The binder, an antibody Fv, covered a patch of a winged helix DNA-binding domain-containing protein made up of helix faces, the strands beside them and connecting loops. Glutamates dotted this surface, among small residues such as alanine and a few basic side chains.

Target sequence: MPELPELNPVIHGKLRLALLSLLSGVDEAEFTWLRSRTGSTDGNLGAQLMKLEEAGYVTVEKRFVQRKPQTLYRMTEAGRAALTEYVQALKQLLGGAIVS

Starting design: VH: DVQLQESGPSLVKPSQTLSLTCSVTGDSITSGPWSWIRKFPGNRLEYMGYVLSLGSTYYNPSLKSRISITRDTSKNQYYLDLNSVTTEDTATYYCANGVLKYWGQGTLVTVSA VL: DIVLTQSPATLSVTPGNSVSLSCRASQSVKKVLHWYQQKSHESPRLLIKYADRLESGIPSRFSGSGSGTDFTLSINSVETEDFGMYFCQQGHSLPLTFGGGTKLEIK

In silico complex, binder last:
Amino acid sequence: MPELPELNPVIHGKLRLALLSLLSGVDEAEFTWLRSRTGSTDGNLGAQLMKLEEAGYVTVEKRFVQRKPQTLYRMTEAGRAALTEYVQALKQLLGGAIVS
Amino acid sequence: DVQLQESGPSLVKPSQTLSLTCSVTGDSITSGPWSWIRKFPGNRLEYMGYVLSLGSTYYNPSLKSRISITRDTSKNQYYLDLNSVTTEDTATYYCANGVLKYWGQGTLVTVSA
Amino acid sequence: DIVLTQSPATLSVTPGNSVSLSCRASQSVKKVLHWYQQKSHESPRLLIKYADRLESGIPSRFSGSGSGTDFTLSINSVETEDFGMYFCQQGHSLPLTFGGGTKLEIK
């Protein structure tokens, strides 16, 4: 077996991993929905989503509905591929026995 | 602050493999993706593909099986190999981060007999 | 592939005047449309992300608008350092694609 695999440091974070997991199951998600599902504060959620955006794992769409702002997030194809790699590295790190 | 720099030959003969290196400082390439883009004479830009931290790739279908993007995390570098080049591959080649915010300086590669 | 068509191909302007550059996508890219400036012998510089979000360090005379398929980059009171090429780029679908560019030149 190779030595311990490196875990993607952008994905290896409690909230960022949760956000990618949630986004993998939907086409798009509003900021407020992500807030309710994670229980995070606006500031922390915004900061973590920005790190995912800067890495290219999510895209952001800001639009107005009835003159109110709505911010939508979508996992990119690269984000989905990166999450898949992360899960495989995690399985390898754990030896397969825990997650299989 | 992220910086990228391309290196490699400026002249390649037809049918050979074009090989370039991108050196990244200020961030780890394990945060991926890391991209290659080229600009043809006449100002047409083409997205070539990316590589992720464990080596997973995406390649533009226009390049089919000619392209390979790899990385070496211990050197914080990633690489472009483009096989079987023709004069139509003459372009300025850029490395860039996944969101195409940070770009290298670009390197002109001429394919000529 | 999503085709981005920029118009006009060339725009001649006297410094101090305002201009608008157009980018049209062959299918909706929602708001995932970015604008770049590229001067001779330089790499592209990100100006606007997500159609209308000004990048840090970019002068406020630059602005963007649009959604779906029709997008505009506006430059209020063009300055001499603004001359060069402008590209739109969609980040909605792979492969990422660029428009053919608009050359902004002094009149």

All structures and changes in binding described here came from a computer model's assessment of predicted interfaces, and none was measured. Binder residues carry H: or L: for the heavy or light chain, numbered sequentially along each chain; target residues have no prefix.

In the starting design, CDR-H1 lay against Y57, CDR-H2 covered A78, A81, A82 and E85, and CDR-H3 reached E54. The light chain spanned E53 and the strand from T59 to E61, with further contacts at E28, R74 and E77. Each mutant was built on and compared with the template, meaning the best design up to that point.

The first mutant combined H:S31K in CDR-H1 with H:Y50Q in CDR-H2, and predicted binding was much weaker. The backbone of H:S31 had hydrogen-bonded to Y57, while H:Y50 had rested on A78. Glutamine may cover an alanine less well than an aromatic ring does, but the mutant could not be placed reliably on the target, and neither replacement could be singled out.

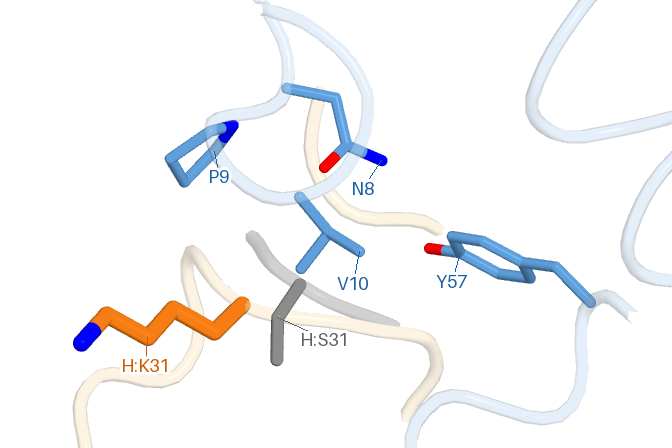
H:S31K beside N8, P9, V10 and Y57, with the old side chain in gray, the new one in orange and target residues in blue. Each close-up shows one of several predicted models, with close polar atoms joined by dashes; the text goes by what most predictions agree on, which may be fewer bonds.

With L:Y50R and L:R53L, both in CDR-L2, predicted affinity decreased sharply. L:Y50 had hydrogen-bonded to E53 and lain against E53, T59 and V60, whereas L:R53 had only grazed E53 and V60. No dependable complex emerged, though the tyrosine had more contact to lose.

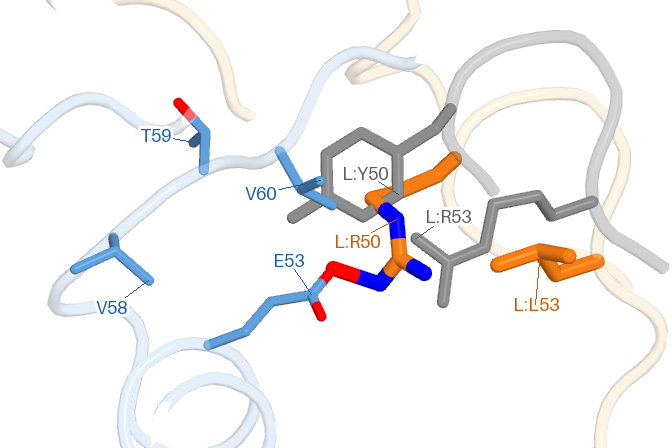
L:Y50R and L:R53L with E53, V58, T59 and V60.

L:Y50R alone also gave far weaker predicted binding, again with an uncertain placement. This replacement was therefore damaging by itself. Arginine might seem a natural partner for E53, but it probably could not reproduce the flat ring that covered T59 and V60 while presenting a hydroxyl to the glutamate.

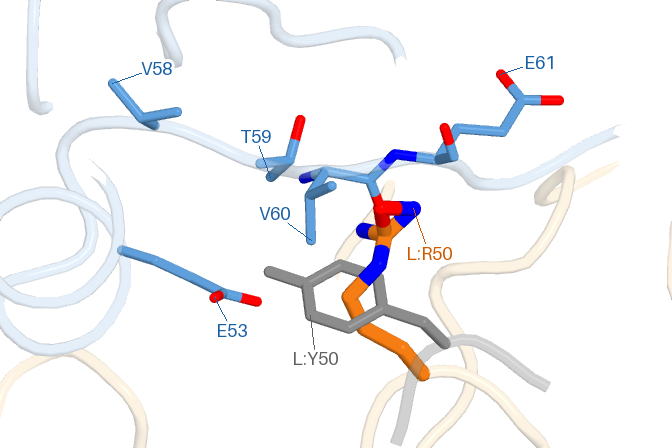
L:Y50R with E53, V58, T59, V60 and E61.

Pairing H:L52Y in CDR-H2 with L:K31R in CDR-L1 brought a large decrease in predicted affinity. H:L52 had nestled against A81, A82 and E85, and L:K31 against E61. Tyrosine may have been a poor fit for the leucine's place on the helix, but without a trustworthy structure the arginine could not be excluded as a cause.

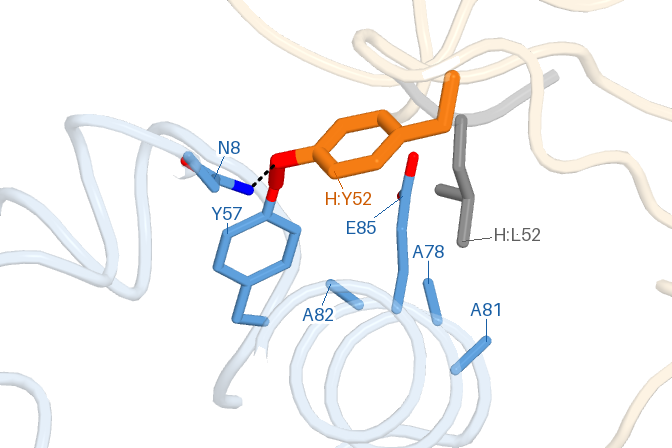
H:L52Y with N8, Y57, A78, A81, A82 and E85.

The next mutant carried H:P33A in CDR-H1 and L:L94D in CDR-L3, and its predicted binding was much weaker. The proline had touched Y57 and the leucine E77. An aspartate beside E77 would be expected to repel it, although the model settled on no arrangement that could confirm this.

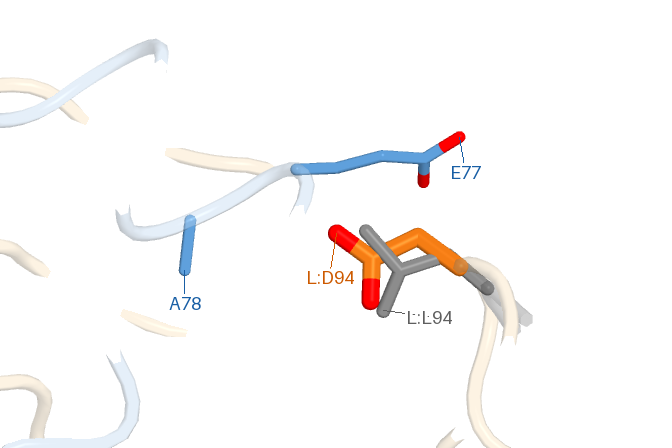
L:L94D with E77 and A78.

L:K31Y and L:V32T, neighbors in CDR-L1, left predicted affinity essentially unchanged. The tyrosine kept the lysine's contact with E61, extended along K62 and R63, and hydrogen-bonded to the K62 backbone. The threonine only brushed T59, where valine had sat snugly. A gain and a loss may have cancelled, and the template was kept.

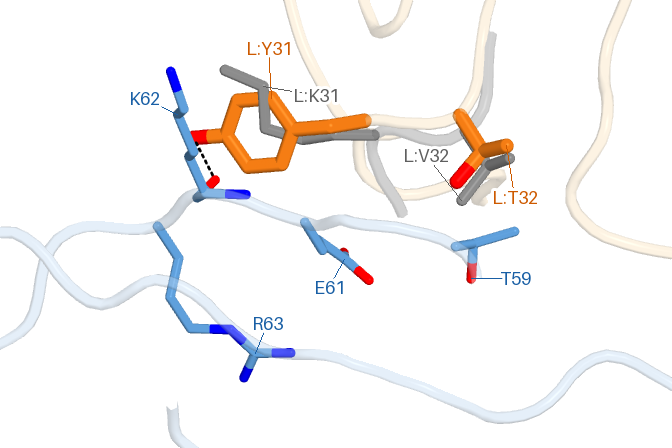
L:K31Y and L:V32T with T59, E61, K62 and R63.

When H:P33A was combined with H:V99N in CDR-H3, predicted affinity increased. H:A33 gave up the proline's contact with Y57 and formed a backbone-to-backbone hydrogen bond with A55; unlike proline, alanine has an amide hydrogen to donate. Valine had simply leaned on E54, whereas H:N99 lay against both E53 and E54, hydrogen-bonded to E53 and paired its backbone with that of E54. A neutral amide plausibly suited this acidic spot.

Elsewhere, H:T30 met P9 and H:S53 gained packing and a hydrogen bond with N8, while H:L52 lost its contact with E85. The credit could not be divided, and both replacements entered the template. The result also suggested that L:L94D had been the liability in the earlier mutant containing H:P33A.

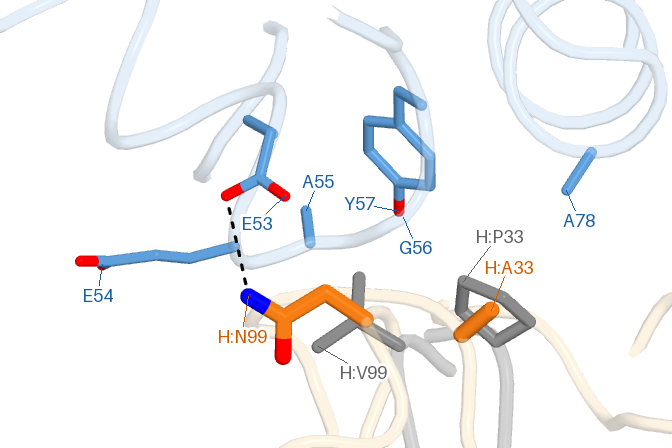
H:V99N and H:P33A with E53, E54, A55, G56, Y57 and A78.

H:A33L and H:N99F, at the same two positions, made predicted binding far weaker. The leucine pressed on G56 and Y57 but lacked the backbone bond to A55, and the phenylalanine scarcely reached E53 and E54. H:L52 regained E85, but hydrogen bonds from H:S53 to Y57 and from L:K31 to the K62 backbone disappeared. The added hydrophobic bulk seemed a poor substitute for close polar pairing.

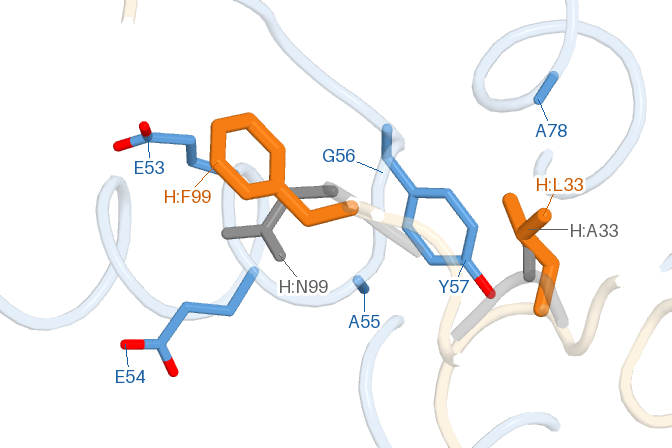
H:A33L and H:N99F with E53, E54, A55, G56, Y57 and A78.

For H:G32E in CDR-H1 together with H:N99D, predicted affinity decreased steeply. H:G32 had skimmed A55 and Y57, and H:N99 had been bonded to E53 and E54. The mutant yielded no credible complex. Both replacements added negative charge near those glutamates, and aspartate lacks asparagine's side-chain hydrogen bond donor, so either could have contributed.

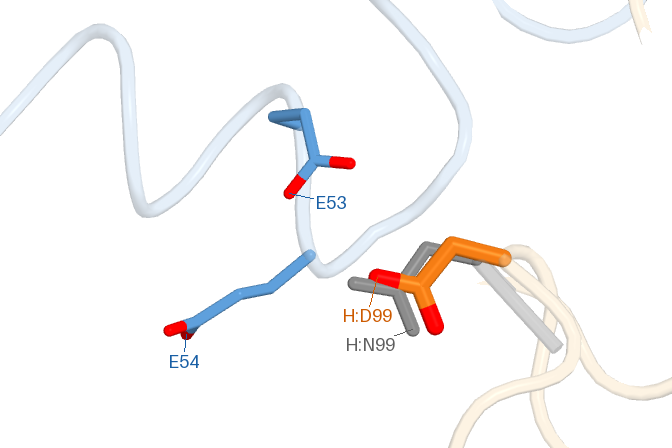
H:N99D with E53 and E54, the mutant overlaid on the earlier design's pose.

The single replacement L:R53E in CDR-L2 made predicted binding stronger. In the template, L:R53 lay against K62, bringing positive charges together. The glutamate kept that packing without the like-charge pairing. No salt bridge appeared, so relief of repulsion was the likeliest explanation. This mutant became the template.

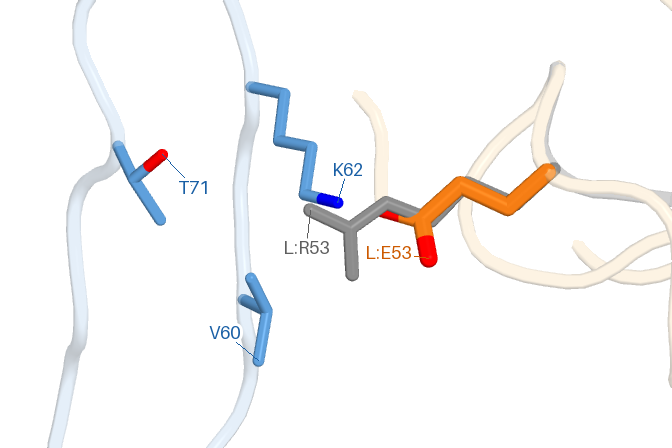
L:R53E with V60, K62 and T71.

Predicted binding was much weaker with H:G32D and H:L52N. The glycine had been in faint contact with A55 and Y57, and the leucine had covered A81 and A82. The new placement was too uncertain to interpret, but asparagine would be a polar partner for those methyl groups, and aspartate would add bulk and charge where there had been no side chain.

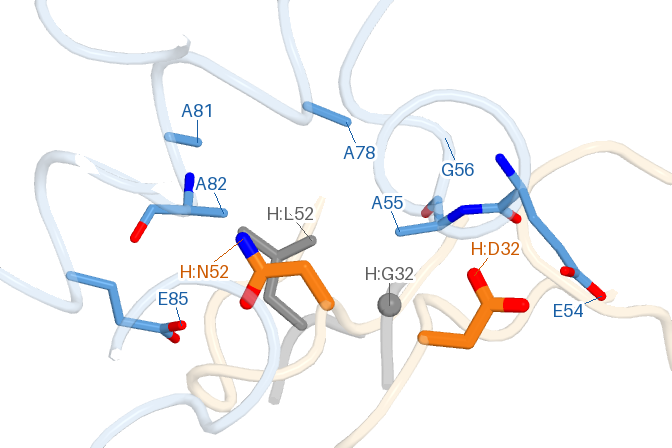
H:L52N and H:G32D with E54, A55, G56, A78, A81, A82 and E85, the mutant overlaid on the earlier design's pose.

H:S31I in CDR-H1 and H:G98L in CDR-H3 decreased predicted affinity. The serine and glycine had made only glancing contacts, while the isoleucine settled on P9 and the leucine on G56. H:N99 gained a hydrogen bond to the E54 backbone but lost the one to E53. H:A33 no longer bonded to A55, and H:T30 left P9. The larger side chains may have nudged the loops away from their polar partners.

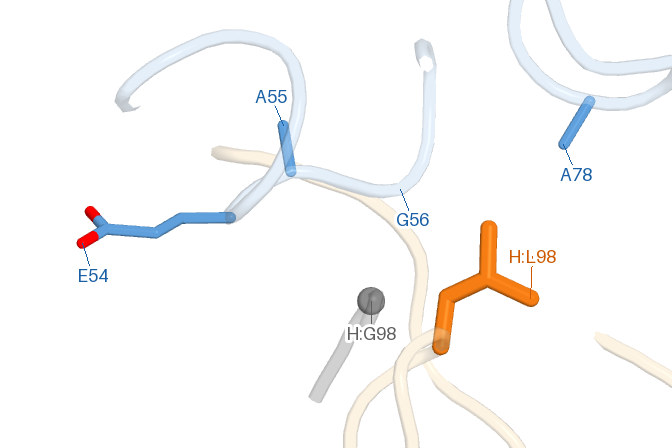
H:G98L with E54, A55, G56 and A78.

After L:Y50D, predicted binding was far weaker. The aspartate still touched V60, but it lost the tyrosine's packing on E53 and T59 and put a negative charge next to E53 in place of a hydrogen bond. L:K49 formed a salt bridge with E53, while H:N99 lost its bond to that residue. Since arginine had also fared badly here, the tyrosine's shape and neutral hydroxyl appeared to matter more than either charge.

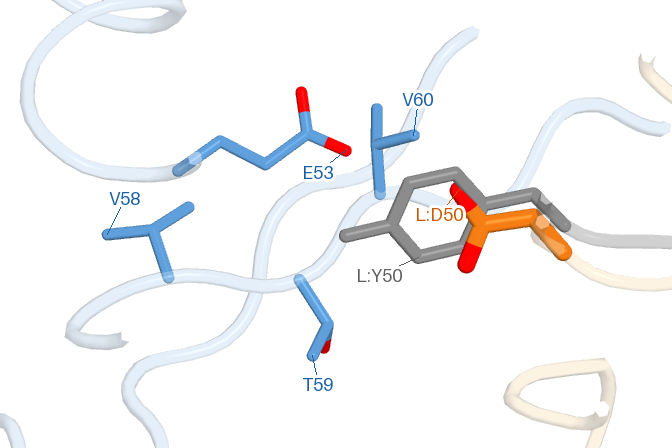
L:Y50D with E53, V58, T59 and V60.

A mutant with only H:L52S showed a large decrease in predicted affinity. No reliable complex was found, but serine was presumably too short and polar to cover A81 and A82. Together with the tyrosine and asparagine mutants, each of which had carried a second replacement, this suggested a preference for a medium-sized aliphatic side chain.

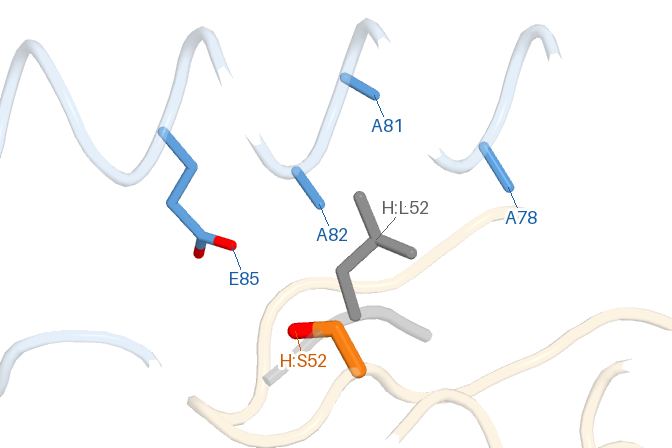
H:L52S with A78, A81, A82 and E85.

With L:K30R in CDR-L1 and L:G91F in CDR-L3, predicted affinity increased. In the template, L:K30 lay against the like-charged R74 and no longer had its original salt bridge to E28. The arginine bridged to both E28 and E61 and packed against E61 and R74, although it was close to the positive charges of R63 and R74. Its broad guanidinium group probably suited the pair of carboxylates. L:F91 only grazed G56, T59 and T76, where glycine had grazed T59. The contacts pointed toward the arginine, but neither replacement was tested alone, and both were kept.

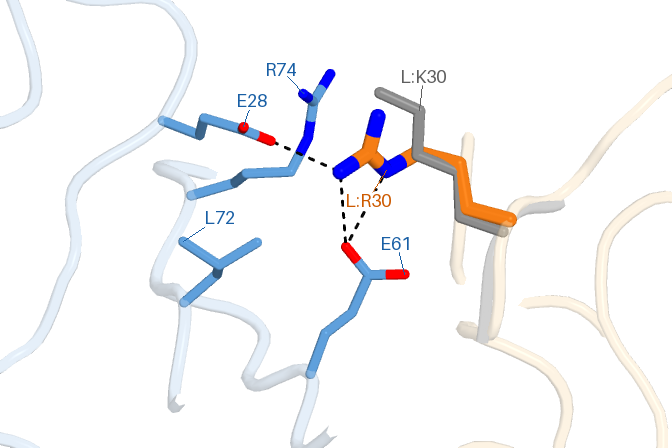
L:K30R with E28, E61, L72 and R74.

That mutant was the best design overall, carrying H:P33A, H:V99N, L:K30R, L:R53E and L:G91F. Its predicted binding was much stronger than that of the starting design, and its interface was modelled with confidence.

Final design: VH: DVQLQESGPSLVKPSQTLSLTCSVTGDSITSGAWSWIRKFPGNRLEYMGYVLSLGSTYYNPSLKSRISITRDTSKNQYYLDLNSVTTEDTATYYCANGNLKYWGQGTLVTVSA VL: DIVLTQSPATLSVTPGNSVSLSCRASQSVRKVLHWYQQKSHESPRLLIKYADELESGIPSRFSGSGSGTDFTLSINSVETEDFGMYFCQQFHSLPLTFGGGTKLEIK

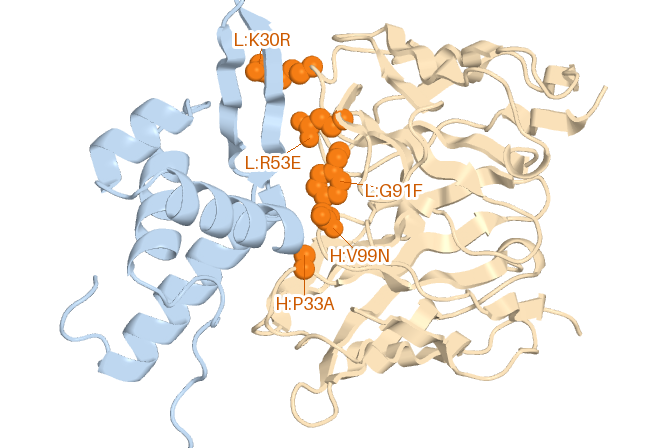
The final complex, with the target in pale blue, the binder in pale orange and side chains that differ from the start as orange spheres.

On this target, the predictions favored neutral hydrogen-bonding side chains around E53 and E54, namely tyrosine at L:50 and asparagine at H:99, along with a small residue at H:33 whose backbone could pair with A55. They favored leucine at H:52 over A81 and A82, in a loop that kept its hydrogen bonds from H:L54, H:G55 and H:S56 to E85. Charge was best matched locally, with glutamate at L:53 beside K62 and, less certainly, arginine at L:30 between E28 and E61. They disfavored either charge at L:50 and a small polar residue at H:52. On the evidence of paired replacements only, it also seemed best to keep H:Y50 on A78 and to avoid acids at H:32, H:99 and L:94 and bulky side chains at H:31, H:33, H:98 and H:99.